# Designing a minibinder against DNA-entry nuclease

The target is DNA-entry nuclease from Paenibacillaceae, possibly a single domain of it.

Target sequence: MQGDGVRYDRYNRMLYHPDYHPNQGKPYTTKENAYLCKHYIRGQVKTLALDMGRTEHSIRQHVNELRRLGQFDHYKSMVFKDE

Starting binder sequence: GPRFFLNGEELTHAQYVALVERFDRRKQRELNRLEAEGRLTFDQVFAISMRLDIAFGELFNGHPPNERVDAAEAFRAIDRRIERAIRRAIRANQ

Folding the sequences together gives this model.
């Protein structure tokens, strides 16, 4: 997982890198929100962040926002036809 | 990674995750309530949520392989740590 120019903070979380985080800064789609909420486990965000192409910081910020809006459980329980 | 135990019985990964999710929901409700009451700001809630994530990351990743860990004790230690952070944040707003 380590490449040239990859940087980490003091908690071993990967900082923004364009090759690993292509979706950073883009709005979250409905399918992304569902995927995020179904797979989010406190303290185990590293793989999820890489899967989604977003930093761990962005994932945690977005989860916090969804929970503040009362939407986390809605997305977690969401069912898609082709899933 | 560590082996988590509750009441002397080893937890499966799914059981551990369920305990973490239950704890997380309880703390998030507490933080949301305090923010709604004006006792914590948005930035403080976010910072405390990040502290919680770091604490569980340390719990899950910070032990020698196969170390026995009492889940109840570990969760209580995290709870005390987070409650102290909450109290400090509330005092900072007074």
């Amino acid at each position: 997982m380590q490449g040239d120019g990859v940087r980490y903070d003091r908690y071993n979380r990967m900082l923004y890198h364009p090759d690993y985080h292509p979706n950073q800064g883009k709005p979250y789609t409905t399918k992304e929100n569902a995927y995020l909420c179904k797979h989010y486990i406190r303290g185990q965000v590293k793989t999820l962040a890489l899967d989604m192409g977003r930093t761990e910081h962005s994932i945690r910020q977005h989860v916090n926002e969804l929970r503040r809006l009362g939407q986390f459980d809605h997305y977690k329980s969401m069912v898609f036809k082709d899933e | 990674g560590p082996r988590f135990f509750l009441n002397g019985e080893e937890l499966t990964h799914a059981q551990y995750v369920a305990l973490v999710e239950r704890f997380d929901r309880r703390k998030q409700r507490e933080l949301n309530r305090l923010e709604a009451e004006g006792r914590l700001t948005f930035d403080q809630v976010f910072a405390i949520s990040m502290r919680l994530d770091i604490a569980f990351g340390e719990l899950f990743n910070g032990h020698p392989p196969n170390e026995r860990v009492d889940a109840a004790e570990a969760f209580r230690a995290i709870d005390r740590r987070i409650e102290r952070a909450i109290r400090r944040a509330i005092r900072a707003n007074q």

All structures and binding effects here are computed, and none is measured.

## The binder's second helix and its neighbors

Problem: Is the binder variant Q28S+F46N likely to gain or lose affinity for the target?

Solution: It is likely to lose affinity. In the starting binder, Gln28 on the first helix rests against target Arg67, and Phe46 on the second covers target His57 and Gln61. The smaller, polar replacements probably give up some of that packing, but the variant has no reliable pose to confirm it. The starting design remains the parent sequence.

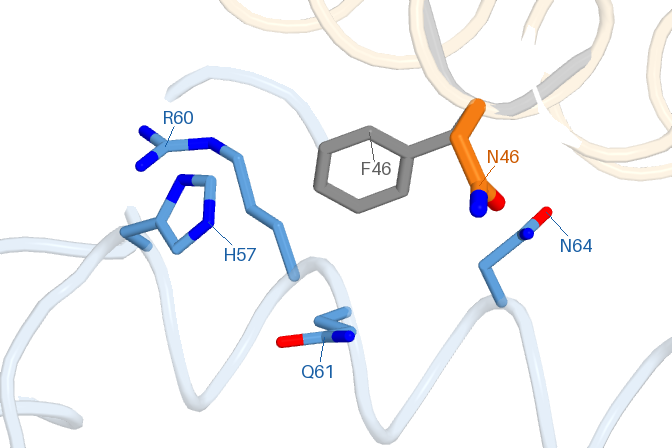
F46N overlaid on the parent pose near target His57, Arg60, Gln61 and Asn64, with the old side chain gray, the new one orange and target residues blue. Throughout, dashed lines are the polar contacts of just the one model drawn; the text follows the consensus of the predictions, so the two can differ.

Problem: Does S49Y send predicted binding up, down or neither?

Solution: Up. Binder Ser49 hydrogen-bonds to target Arg42, whereas Tyr49 packs against target Asn64 and Arg67. Binder Gln28 gains a hydrogen bond to that same Arg67, and binder Phe46 shifts from target His57 toward Asn64 and Glu65. A broad ring against the target helix seems worth more than serine's hydrogen bonds. S49Y is carried forward.

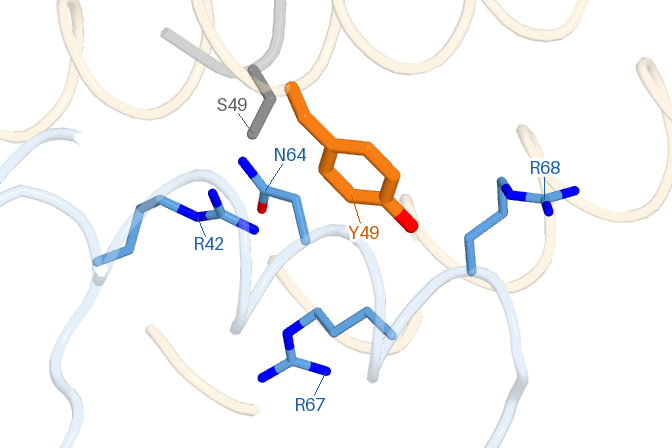
S49Y with target Arg42, Asn64, Arg67 and Arg68.

Problem: Does L52S+F60S give better predicted affinity than the parent sequence?

Solution: No, much poorer. Binder Leu52 packs against target Arg42, and binder Phe60 against target Gln44. With both cut to serine, no dependable pose emerges. This target loop probably needs nonpolar cover, though the two losses cannot be separated.

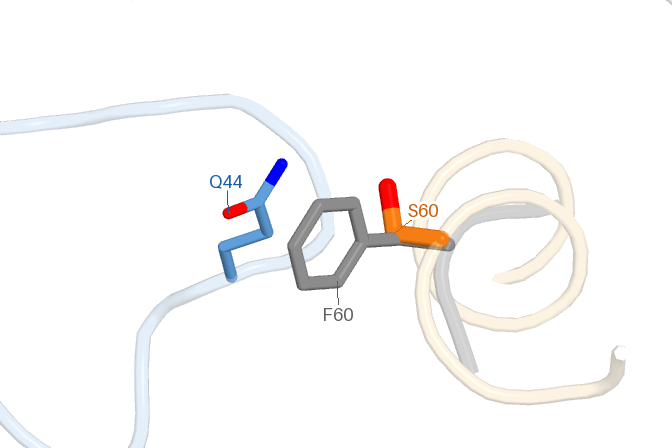
F60S overlaid on the parent pose beside target Gln44.

Problem: Is F42Y+F46G+L52Y+F56L predicted to bind more strongly or more weakly than the parent sequence?

Solution: Far more weakly. Binder Phe42 and Phe46 both touch target Arg68, with Phe46 also covering Asn64 and Glu65, while binder Leu52 and Phe56 lie against target Arg42. Glycine removes a whole side chain and tends to destabilize helices, making it a plausible culprit. With four edits and no trustworthy pose, that remains a guess.

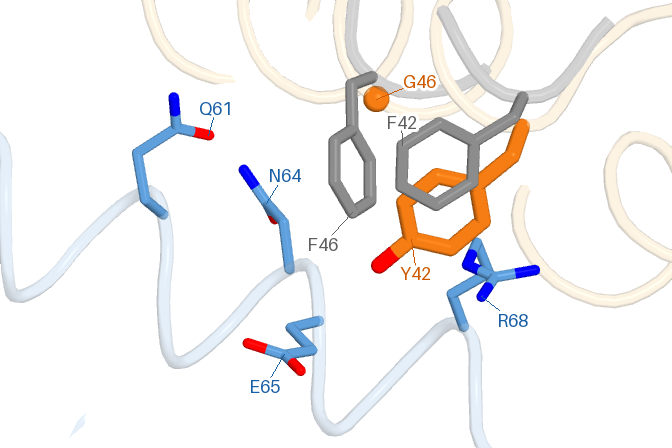
F46G and F42Y overlaid on the parent pose near target Gln61, Asn64, Glu65 and Arg68.

Problem: Is F46M+Y49W expected to gain or lose affinity?

Solution: It is expected to gain. Binder Met46 keeps phenylalanine's contacts with target Asn64 and Glu65 but lets go of Arg68. Binder Trp49 holds target Asn64 and Arg67 and also reaches Arg42. Binder Asp53 gains packing against target Arg42 while losing its salt bridge to Arg60. A flexible side chain beside a larger ring may fit well, although neither edit can be credited alone. Both enter the parent sequence.

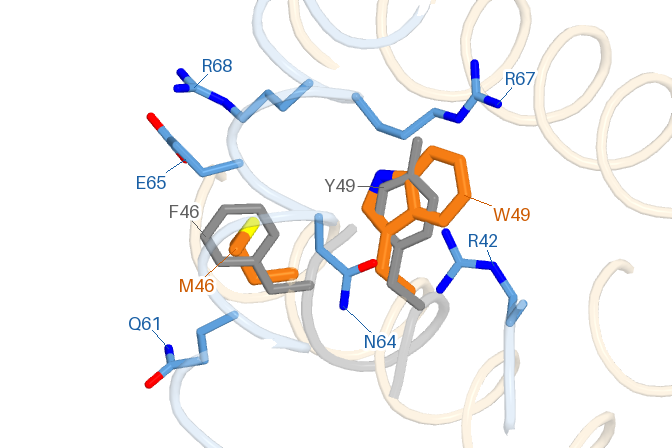
F46M and Y49W with target Arg42, Gln61, Asn64, Glu65, Arg67 and Arg68.

Problem: Up, down or flat: how does W49Y+L52I affect computed binding?

Solution: Flat. Binder Tyr49 trades tryptophan's contact with target Arg42 for one with Arg68, while binder Ile52 packs against the Arg42 that leucine now only grazes. Binder Asp53 recovers its salt bridge to target Arg60, but hydrogen bonds to target Asn64 and Arg67 disappear. Gains and losses appear to cancel, and the parent sequence stays.

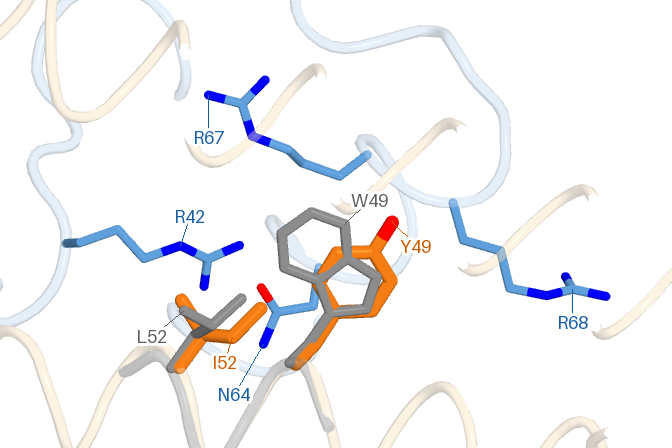
W49Y and L52I with target Arg42, Asn64, Arg67 and Arg68.

Problem: Does V45I improve on the modelled affinity of the parent sequence?

Solution: No, it is much poorer. Binder Val45 only brushes target Arg68, yet one extra carbon leaves the complex without a convincing pose. Crowding is possible, but the contacts do not explain so large an effect.

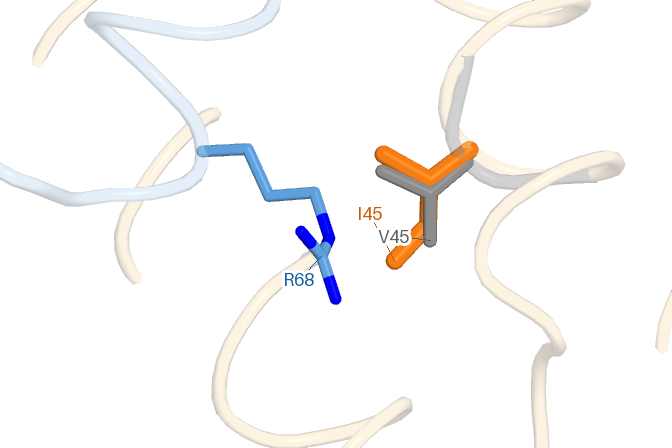
V45I overlaid on the parent pose beside target Arg68.

## Around the target's Arg42 loop

Problem: Is D53N a stronger or weaker binder than the parent sequence in the predictions?

Solution: Much weaker. Binder Asp53 packs against target Arg42 and Arg60, forms a salt bridge with Arg42, and hydrogen-bonds to target Tyr40 and Asn64. Asparagine is nearly the same shape, but it is neutral and replaces an accepting oxygen with a donor group. The variant finds no reliable pose, which suggests that this site between two arginines needs the carboxylate.

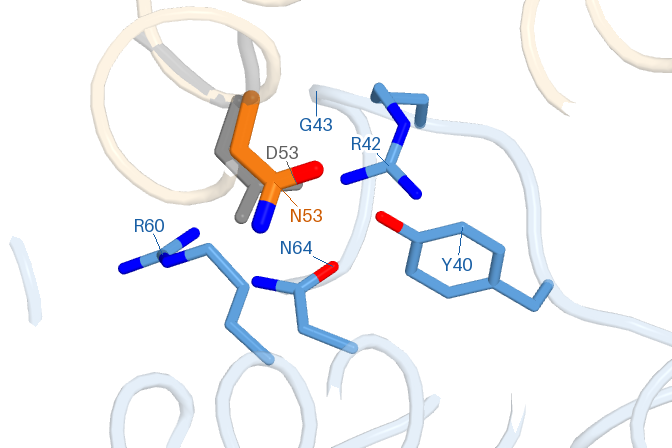
D53N overlaid on the parent pose among target Tyr40, Arg42, Gly43, Arg60 and Asn64.

Problem: Is G57T likely to gain or lose affinity?

Solution: Likely neither; affinity probably holds. Binder position 57 lies just within reach of target Gly43 as either glycine or threonine. There seems to be room for a small side chain but little for it to grip, and the parent sequence keeps Gly57.

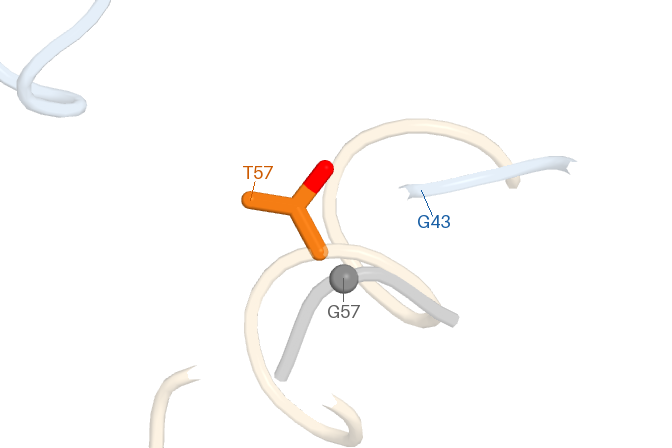
G57T beside target Gly43.

Problem: Does predicted binding go up, go down or stay flat with M46S+W49L+L52Q+D53Q?

Solution: It goes far down, with no credible pose. The edits shrink binder Met46 and Trp49, which together cover target Arg42, Asn64, Glu65 and Arg67. They also make binder position 52 polar beside target Arg42 and remove the charge at 53. That last change could suffice, given D53N, but it is not isolated here.

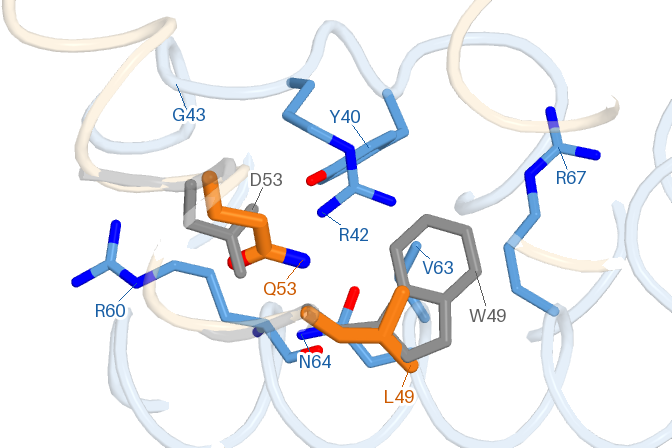
D53Q and W49L overlaid on the parent pose near target Tyr40, Arg42, Gly43, Arg60, Val63, Asn64 and Arg67.

Problem: Is V20K+D53H predicted to have better affinity than the parent sequence?

Solution: No, far poorer. Binder Val20 sits at the fringe of target Arg42, so lysine would bring like charges together. Histidine replaces binder Asp53, that arginine's salt-bridge partner, with a bulkier, mostly neutral ring. Both changes plausibly suit this basic patch badly, though there is no dependable pose to inspect.

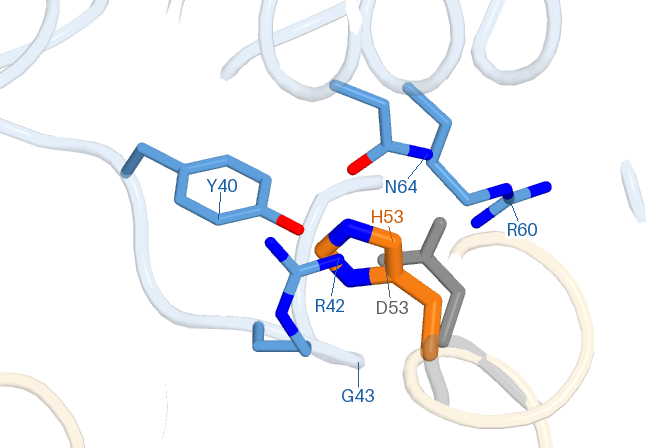
D53H overlaid on the parent pose among target Tyr40, Arg42, Gly43, Arg60 and Asn64.

## Target Arg67, Arg68 and the flanking contacts

Problem: Should Q28Y+F42D+W49S+G57L be expected to bind more strongly or more weakly than the parent sequence?

Solution: Much more weakly. In the parent sequence, binder Gln28 hydrogen-bonds to target Arg67, binder Phe42 rests on target Arg68, and binder Trp49 spans target Arg42, Asn64 and Arg67. The variant removes both rings and adds bulk at 28 and at 57, near target Gly43. Losing the ring at 49 probably matters, given S49Y, but no reliable pose emerges and the blame cannot be divided.

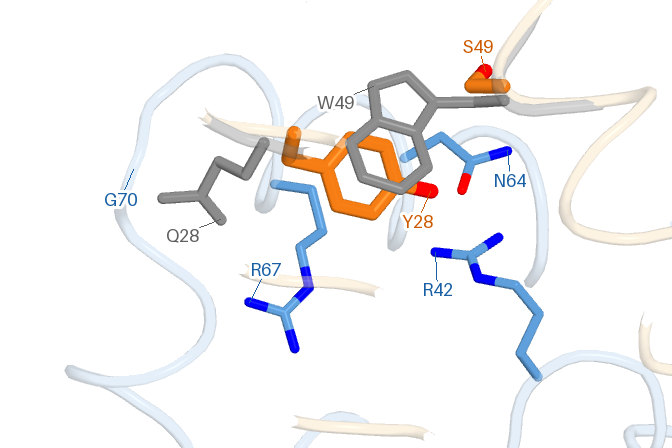
Q28Y and W49S overlaid on the parent pose near target Arg42, Asn64, Arg67 and Gly70.

Problem: Is E35G likely to gain or lose affinity for the target?

Solution: It is likely to lose affinity. Binder Glu35, on the first helix, packs against target Arg68 and forms a salt bridge with it, whereas glycine makes no lasting contact. Elsewhere, binder Gln28 gains a hydrogen bond to the backbone of target Arg67, and binder Asp53 loses one to target Asn64. The missing charge pair is the simplest explanation, perhaps along with a looser helix. Glu35 stays.

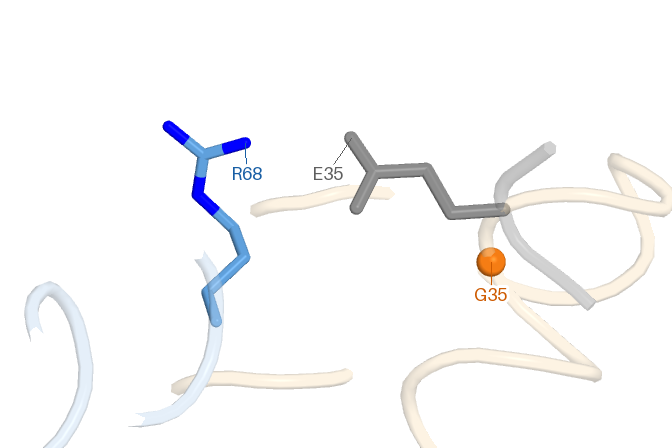
E35G beside target Arg68.

Problem: Up, down or flat: what is the computed effect of E21W+D53E+F56R+F60W on binding?

Solution: Sharply down, with no trustworthy pose. Binder Glu21 gives up its pairing with target Lys76. A positive charge replaces binder Phe56 against target Arg42, and a larger ring replaces binder Phe60 against target Gln44. Glutamate keeps the charge at binder position 53 but extends its reach, and this variant cannot show whether that alone is tolerated.

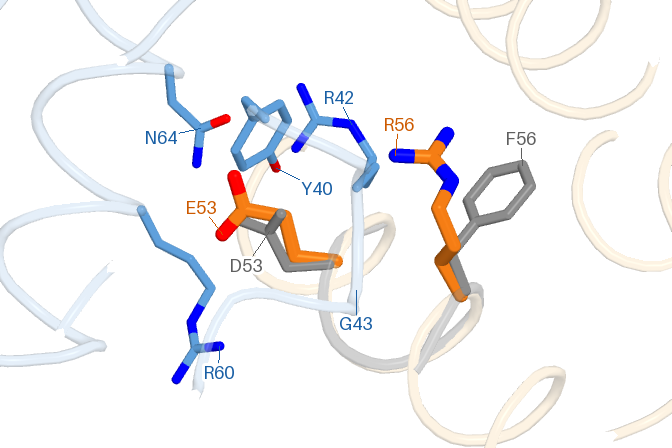
D53E and F56R overlaid on the parent pose near target Tyr40, Arg42, Gly43, Arg60 and Asn64.

Problem: Does F42Q+W49Y give better modelled affinity than the parent sequence?

Solution: Yes, better. Binder Gln42 packs against target Arg68 as phenylalanine does, and binder Tyr49 exchanges target Arg42 for Arg68. Binder Val45 and Met46 also close on that arginine, while a few first-helix contacts lapse. Fuller enclosure of target Arg68 may explain the gain. W49Y brings no predicted gain when paired with L52I, which hints at a role for Gln42 without proving it. Both edits are carried forward.

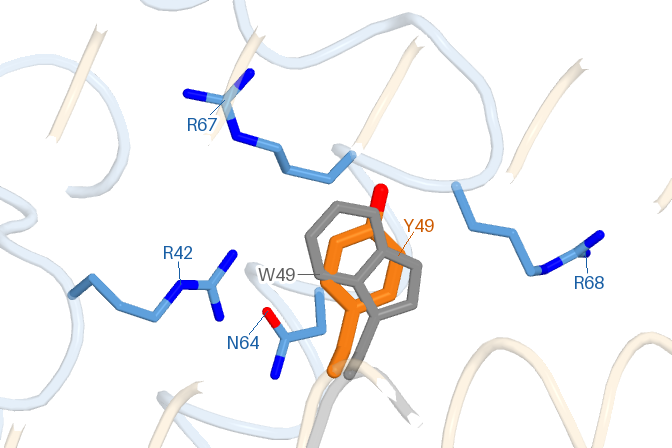
W49Y with target Arg42, Asn64, Arg67 and Arg68.

## Both binder helices at the target loop

Problem: Is H13K+V20Q a stronger or weaker predicted binder than the parent sequence?

Solution: Neither, it is about on par. Binder His13 skims target Ile41 and Gln44, and lysine skims only Ile41. Binder Gln20 keeps valine's packing against target Arg42 and adds a hydrogen bond to its backbone, but binder Tyr49 slips off target Arg68. The new bond may be offset by that loss, and neither edit is kept.

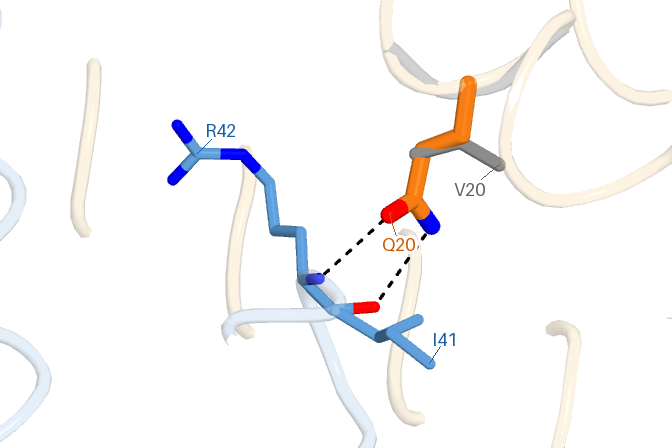
V20Q with target Ile41 and Arg42.

Problem: Is V20Q+M50D+L52I+F60I expected to gain or lose affinity?

Solution: It is expected to gain. Binder Gln20 again bonds to the backbone of target Arg42 and also packs against Ile41. Binder Asp50 turns methionine's packing against target Arg60 into a salt bridge. Binder Ile52 sits closer than leucine to target Arg42, and binder Ile60 covers target Gly43 as well as Gln44. Binder Asn61 gains a hydrogen bond to the backbone of that glycine. The extra charge pair and snugger loop fit are plausible causes, though no edit is isolated. All four are kept.

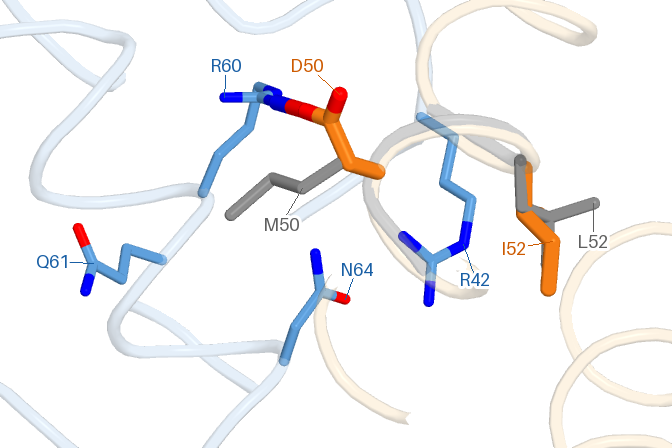
M50D and L52I with target Arg42, Arg60, Gln61 and Asn64.

## What this target wants from a binder

That last variant is the best overall and is predicted to bind far better than the starting design, with a confidently modelled interface. It carries V20Q+F42Q+F46M+S49Y+M50D+L52I+F60I.

Final binder sequence: GPRFFLNGEELTHAQYVALQERFDRRKQRELNRLEAEGRLTQDQVMAIYDRIDIAFGELINGHPPNERVDAAEAFRAIDRRIERAIRRAIRANQ

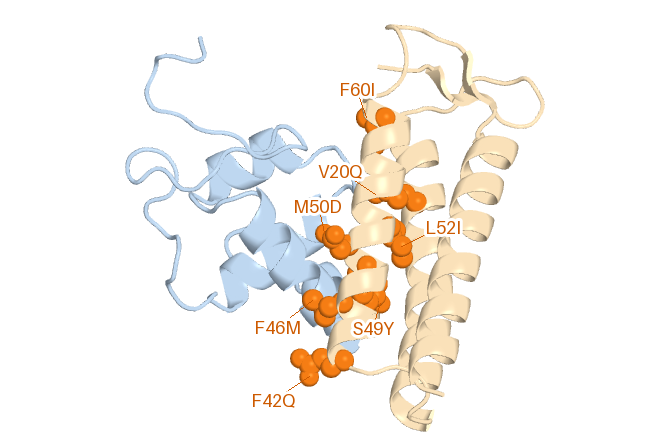
The whole final complex, with the target pale blue, the binder pale orange and side chains that differ from the start as orange spheres.

The predictions favor acidic side chains facing the target's basic ones. Binder Asp53, paired with target Arg42, has the strongest support, followed by binder Glu35 against target Arg68. The best design also pairs binder Asp24 with target Arg42 and Arg67, Asp50 with target Arg60, and Glu21 with target Lys76, though none of these is tested alone.

Along the target helix from Asn64 to Arg68, the models favor an aromatic ring at binder position 49 and a sizeable nonpolar side chain such as methionine at 46. Valine fits at 45, and glutamine serves at 28 and 42. Over the target loop from Ile41 to Gln44, the favored binder has nonpolar Ile52, Phe56 and Ile60, with Gln20 and Asn61 bonding to the target backbone.

The predictions argue against neutralizing binder Asp53, removing Glu35 or enlarging Val45 to isoleucine. Less certainly, because these edits come in combinations, they disfavor positive charges near target Arg42 and very small side chains at binder positions 46, 52 and 60.